The target was the bacterial small ribosomal subunit protein bS20.

Target sequence: MANHKSAIKRNRQNEKKYERNKAYRTIVKNAIKNVTTEIEAANKDGATLAMKQAEKAISRVASKGVLHKVAASRKISGLAKKVHQLVSAG

Starting nanobody, numbered sequentially along the chain: QVQLQESGGGLVQAGGSLRLSCAASGRTSDIPIMGWYRQAPGKERELVATIFLFGIAFYADSVRGRFTIARDNAKNTVYLQMNSLNPEDTAVYYCNALSPRRGRGRSVHYWGQGTQVTVSS

Modelled complex:
Amino acid sequence: MANHKSAIKRNRQNEKKYERNKAYRTIVKNAIKNVTTEIEAANKDGATLAMKQAEKAISRVASKGVLHKVAASRKISGLAKKVHQLVSAG
Amino acid sequence: QVQLQESGGGLVQAGGSLRLSCAASGRTSDIPIMGWYRQAPGKERELVATIFLFGIAFYADSVRGRFTIARDNAKNTVYLQMNSLNPEDTAVYYCNALSPRRGRGRSVHYWGQGTQVTVSS
Repeated sequence: MANHKSAIKRNRQNEKKYERNKAYRTIVKNAIKNVTTEIEAANKDGATLAMKQAEKAISRVASKGVLHKVAASRKISGLAKKVHQLVSAG
Repeated sequence: QVQLQESGGGLVQAGGSLRLSCAASGRTSDIPIMGWYRQAPGKERELVATIFLFGIAFYADSVRGRFTIARDNAKNTVYLQMNSLNPEDTAVYYCNALSPRRGRGRSVHYWGQGTQVTVSS
């Protein structure tokens, strides 16, 4: 009986963690998508704001220990290069 | 809405180092992009380096490996560490911030007054 109750509790805790981590990963995915959309539209103002929001989202998610994703970090750095080229004054 | 004040310029011998600072005041919350530009006499202003809010940085080819940009968001300050200076680095260095005029409005470039860097042979 104690093992059955422990298994149920552990399963619910795992489910909560999975849903939280999925939500964090979705936040990062959407922030990256917003930057991409603004770059493709050549919208300097939109790209600047979207990039700021993407950086904040990645920093927040990383502080939770959810994100290890080297691929996400590489993607955001590549987008930053494009935003930099789009908005530089010279 | 954003005022920028540069400091740290001066005269330095070739091979030497200098550290520029730029303090932002006014509406300084989470400025998306800050950077340094320079203008030598008779030349167009050129990009030196930019840095995004959380530290992603880009450099002109002419300064890559010699200059390092950094920002301290708690102090609203951006720095340019300039090493291995040569006479071609002589210019007025301008701090730049790209930020919305009112947080939701169109983004504009704000400029400091500039600081002179002179590198002698």

All structures and effects on binding described here were computed, not measured.

The first design carried I56L in the binder's CDR2, where the isoleucine lay against the target's Ala80. It scored far below the parent sequence, at this point the starting nanobody. No reliable binding mode emerged. Since leucine is just as large and about as hydrophobic, the branching of the side chain probably mattered.

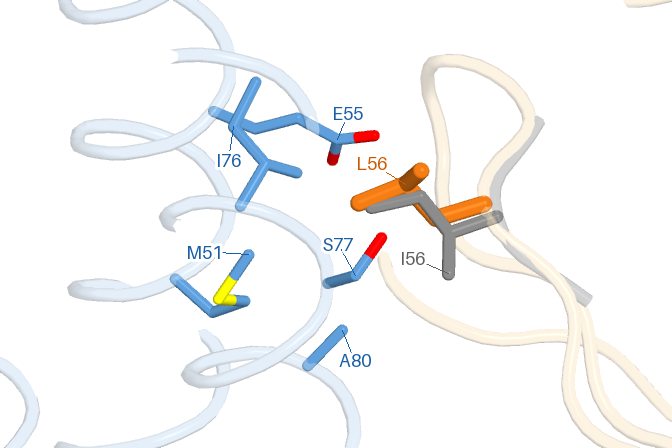
I56L, with the old side chain in gray, the new one in orange, and target residues Met51, Glu55, Ile76, Ser77 and Ala80 in blue. These views use one predicted model apiece and draw its polar contacts as dashes; only those that persist from model to model count as bonds in the text.

L53R replaced a CDR2 leucine that rested on the target's Lys56. The result was a large predicted loss, and the binder could not be placed with confidence. A positive charge may have been unwelcome so close to the target's Lys52 and Lys56.

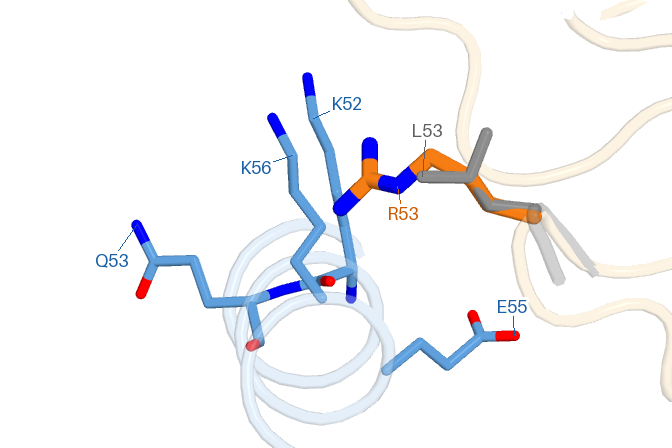
L53R beside target residues Lys52, Gln53, Glu55 and Lys56.

G55A added a methyl group to a CDR2 glycine that only grazed the target's Glu55. This design fell far below the parent sequence, and its complex was uncertain. So faint a contact explained little, but the loop may have needed a backbone conformation that glycine adopts more easily.

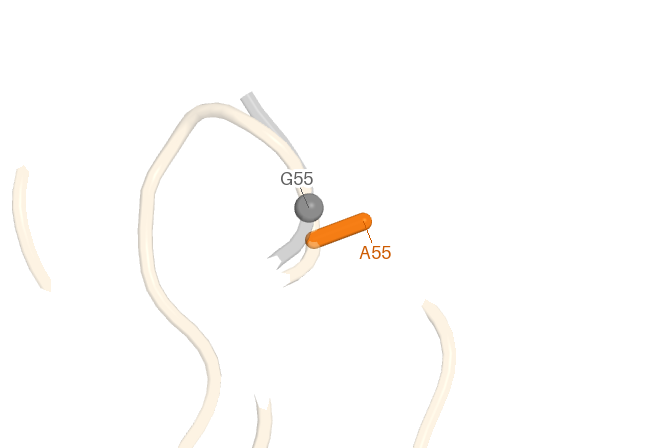
G55A, with no target residue near enough to be drawn.

F54W enlarged a CDR2 ring that sat against the target's Glu55, Lys56 and Ser59, at a position whose backbone also hydrogen-bonded to Glu55. A large predicted loss followed, with no dependable pose. The indole may have been too bulky for the site.

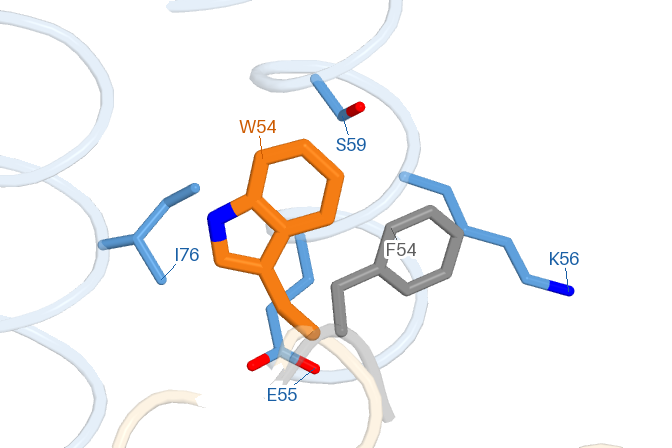
F54W among target residues Glu55, Lys56, Ser59 and Ile76.

F54G removed the same side chain from its place on the target's Glu55, Lys56 and Ser59. It too scored far below the parent sequence and left the binding mode unresolved. Taken with the tryptophan result, this suggested that the site called for something close to phenylalanine in size and shape.

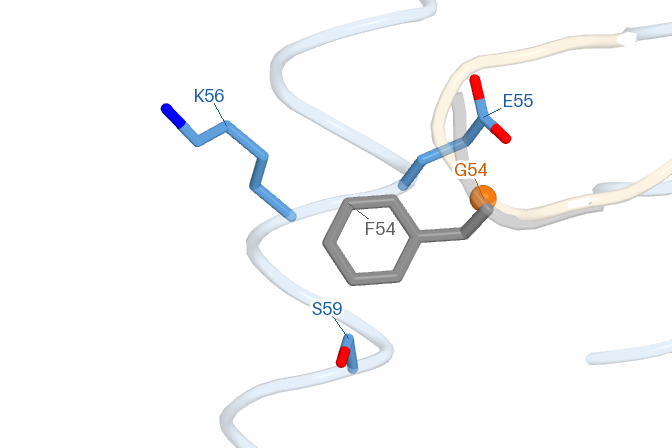
F54G with target residues Glu55, Lys56 and Ser59.

I56N put a polar amide where the binder's isoleucine met the target's Ala80. The predicted loss was large. Asn56 still touched Ala80 and also reached the target's Ser77, while the binder's Pro100 and Ser107 gained packing on target Leu49 and Asp45, respectively. However, framework Tyr37 lost its hold on target Ala89, and the binder's Phe52 left target Glu55. Both leucine and asparagine lack isoleucine's branch next to the backbone, which may have helped to seat CDR2.

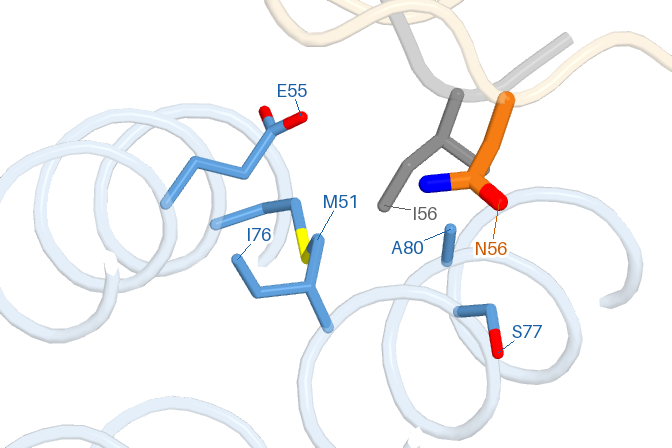
I56N near target residues Met51, Glu55, Ile76, Ser77 and Ala80.

In CDR3, L98M changed a leucine that contacted the target's Thr48 and Val87. The design scored far below the parent sequence and gave no trustworthy complex. Methionine is also hydrophobic, but its flexible, unbranched chain may have fitted this patch less snugly.

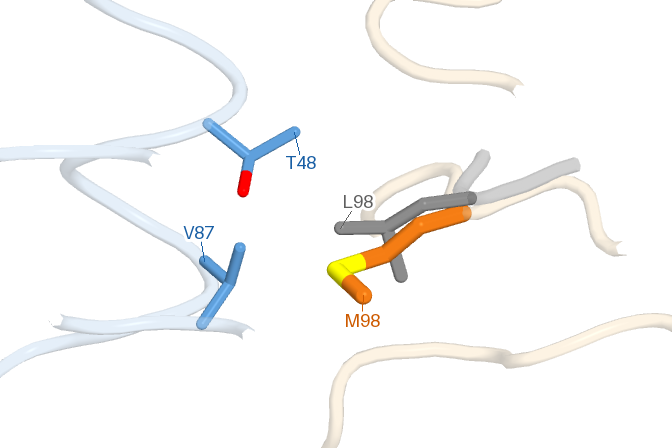
L98M beside target residues Thr48 and Val87.

F58V shortened a CDR2 residue whose ring spanned Ala80, Lys81 and His84 on a target helix. This brought a large predicted loss, and the binder's position became uncertain. Valine was probably too small to cover neighboring turns of the helix as the ring had.

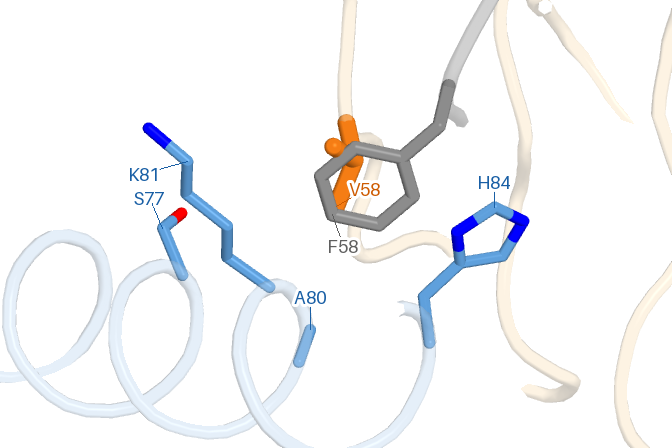
F58V with target residues Ser77, Ala80, Lys81 and His84.

L53S put a small polar residue in place of the CDR2 leucine that leaned on the target's Lys56. It scored above the parent sequence and was carried forward as the new parent. Ser53 itself made no lasting contact with the target, but the interface shifted around it. The binder's Asp30 moved its salt bridge from target Lys56 to Lys52, Phe54 took over from Phe52 against target Met51, and the backbone of Arg106 gained a hydrogen bond to target Asp45. The binder's Pro32 came away from Lys52. A small, uncharged residue may have let CDR2 settle better than either leucine or arginine allowed.

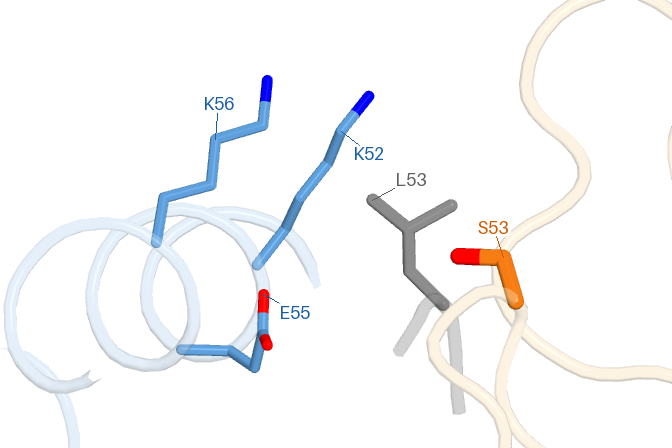
L53S beside target residues Lys52, Glu55 and Lys56.

On the L53S background, F52M replaced a CDR2 ring that lay on the target's Ala80, Val83 and His84. The outcome was a large predicted loss, without a reliable pose. A flexible thioether was probably a poor substitute for a flat, rigid ring at the center of the interface.

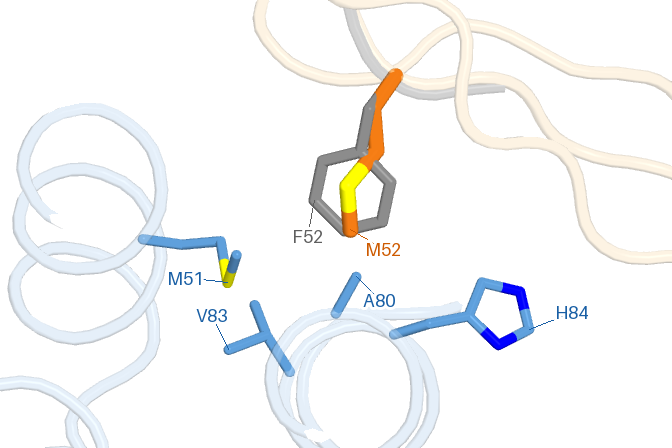
F52M among target residues Met51, Ala80, Val83 and His84.

S107W changed a CDR3 serine that hydrogen-bonded to the target's Asp45 through both backbone and side chain. The design scored about level with the parent sequence and was not kept. Trp107 had a hydrogen bond to Asp45 and spread over the target's Lys44, Thr48 and Val87, and some new packing appeared elsewhere. Losses may have offset these additions, among them the salt bridge from binder Asp30 to target Lys52 and the hydrogen bond from binder Tyr37 to target Ala89.

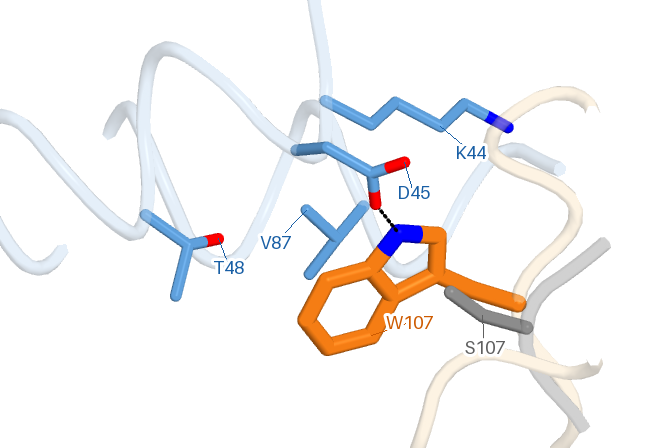
S107W with target residues Lys44, Asp45, Thr48 and Val87.

F58Y added a hydroxyl to the binder ring that covered the target's Ala80, Lys81 and His84. It landed far below the parent sequence, with no convincing placement on the target. The hydroxyl may have lacked room or a hydrogen-bonding partner. Together with F58V, this pointed to a narrow preference for a plain phenyl ring.

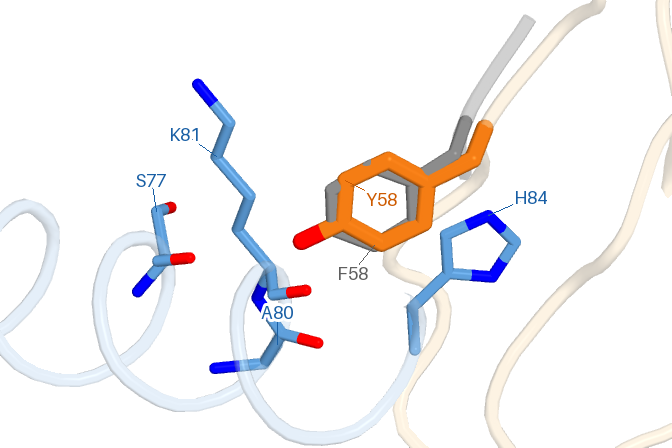
F58Y near target residues Ser77, Ala80, Lys81 and His84.

G105P put proline at a CDR3 glycine that just brushed the target's Asp45. There was a large predicted loss. Pro105 brushed Asp45 as well, and the only contact lost was the packing of binder His109 on target Ser88, which hardly accounted for the result. Proline's constrained backbone and missing amide hydrogen may have suited the loop poorly.

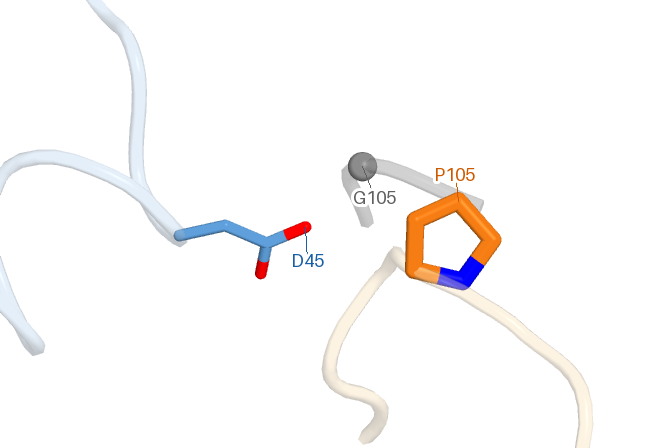
G105P beside target residue Asp45.

H109D replaced a CDR3 histidine that hydrogen-bonded to the backbone of the target's Val87 and rested against Ser88 and Ala89. Predicted binding was essentially unchanged, and the parent sequence stayed as it was. Asp109 made only glancing contact with Ala89, and the binder's Arg106 lost its backbone hydrogen bond to target Asp45. The histidine's contacts therefore appeared dispensable.

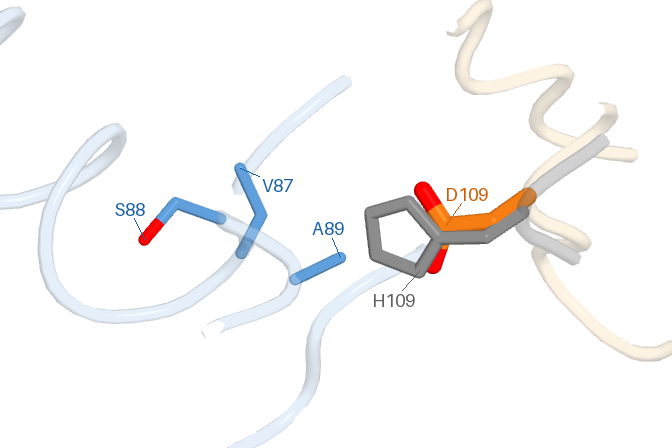
H109D with target residues Val87, Ser88 and Ala89.

H109L exchanged that same histidine, next to the target's Val87, Ser88 and Ala89, for a hydrophobic residue. This design scored far below the parent sequence. Leu109 had no persistent target contact, and the binder's Tyr37 lost both its hydrogen bond and its packing with Ala89. The binder's Leu98 shifted from target Val87 to Thr48, while Phe52 regained target Met51. As aspartate had been tolerated, the likelier cause was a nonpolar side chain unsettling this edge of the interface.

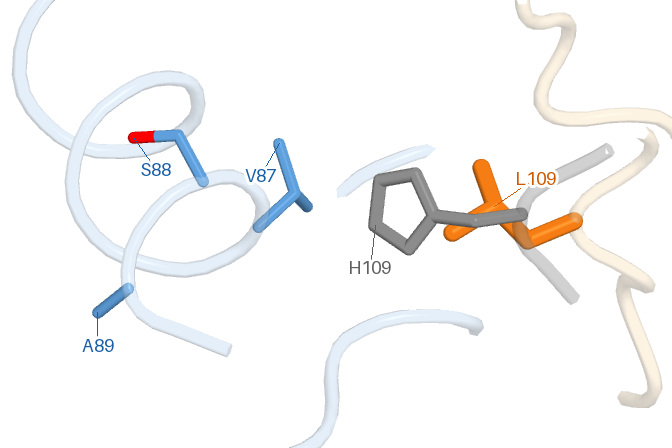
H109L near target residues Val87, Ser88 and Ala89.

F54L altered the CDR2 phenylalanine that, in this parent sequence, lay against the target's Met51, Glu55 and Ala80. The predicted loss was large, and the complex was poorly defined. With glycine and tryptophan also disfavored on the earlier background, the position seemed to depend on phenylalanine's shape as well as its hydrophobicity.

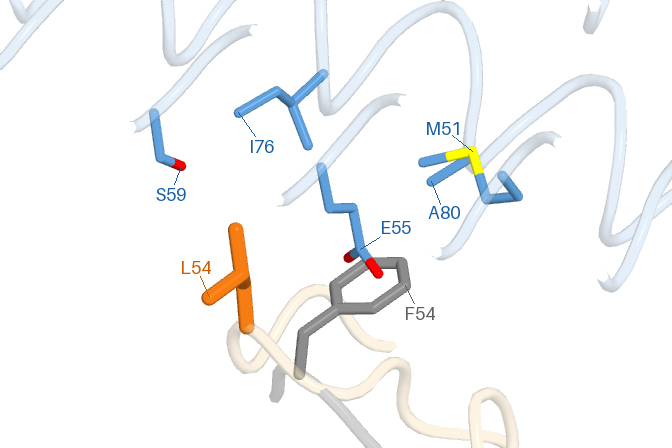
F54L among target residues Met51, Glu55, Ser59, Ile76 and Ala80.

S107T added a methyl group to the CDR3 serine that hydrogen-bonded to the target's Asp45. It gave a predicted gain, making L53S+S107T the parent sequence. Thr107 gave up the bonds to Asp45 and lay against the target's Lys44, while the backbone of binder Gly103 bonded to Asp45 instead. The binder lost the Asp30 salt bridge to target Lys52, along with the packing of Pro32 on target Thr48 and of Thr50 on target His84. Tryptophan had also reached Lys44 without benefit, so the gain may have come from the way a compact, branched residue arranged the loop.

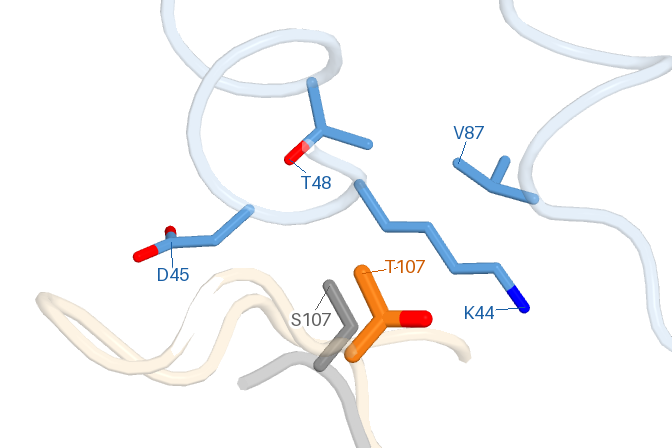
S107T with target residues Lys44, Asp45, Thr48 and Val87.

In CDR1, I33S changed an isoleucine that had only marginal contact with the target's Val87. The design scored far below the parent sequence, and no clear binding mode was found. Direct contact did not explain this. The isoleucine may have supported the neighboring binder loops.

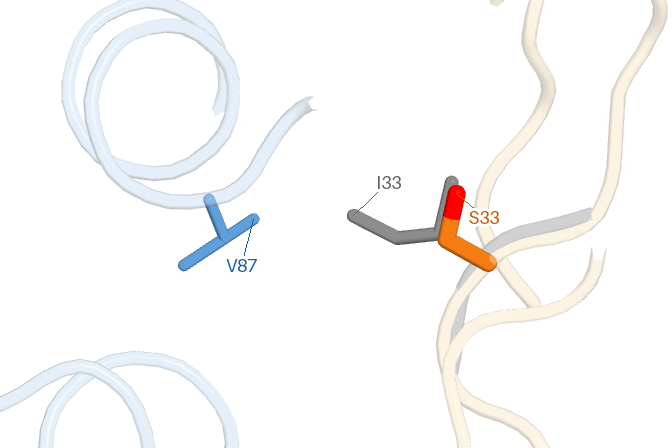
I33S beside target residue Val87.

G105Q replaced the CDR3 glycine, which by now formed a backbone-to-backbone hydrogen bond with the target's Lys44. It scored below the parent sequence. Gln105 lacked that bond and only skimmed the target's Asp45. The binder's Pro100 and Gly103 lost their contacts with Asp45, and Thr107 left Lys44, although the earlier contacts of binder Asp30, Pro32 and Thr50 returned. As with proline, the result suggested that the loop relied on glycine's backbone freedom.

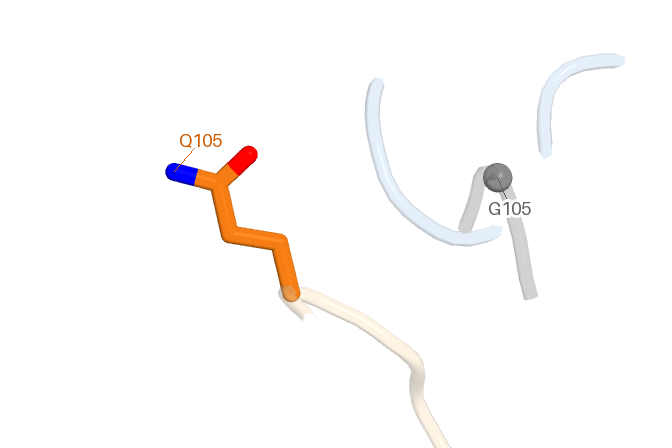
G105Q, with no target residue within drawing range.

The best design overall was L53S+S107T, which scored far above the starting nanobody and had a confidently predicted interface.

Final sequence: QVQLQESGGGLVQAGGSLRLSCAASGRTSDIPIMGWYRQAPGKERELVATIFSFGIAFYADSVRGRFTIARDNAKNTVYLQMNSLNPEDTAVYYCNALSPRRGRGRTVHYWGQGTQVTVSS

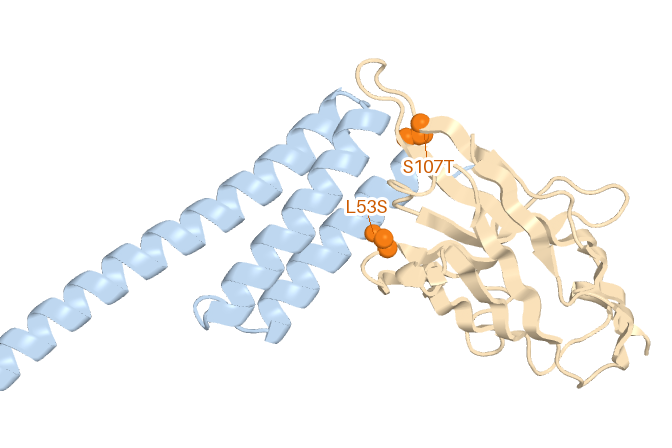
The whole final complex, with the target in pale blue, the binder in pale orange, and the side chains changed by L53S+S107T as orange spheres.

The predictions favored a binder with a closely fitted hydrophobic CDR2. Its Phe52, Phe54, Ile56 and Phe58 covered the helical target surface formed by Met51, Glu55 and residues from Ile76 to His84, and its Thr50 hydrogen-bonded to His84. Every replacement tried at those four hydrophobic positions, however conservative, brought a large predicted loss, as did the changes to the binder's Leu98, which lay on target Val87, and Ile33. At binder position 53, a small neutral side chain was preferred to leucine or the positively charged arginine.

In CDR3, the predictions favored threonine at 107 and glycine at 105, with the loop backbone bonding to the target's Lys44 and Asp45. Near the target's C terminus, framework Tyr37 and Trp111 held Ala89, and binder position 109 accepted polar histidine or aspartate. The changes to avoid were reshaping the hydrophobic side chains that carried the interface, replacing the binder's Gly55 or Gly105, and placing arginine at 53, serine at 33 or leucine at 109.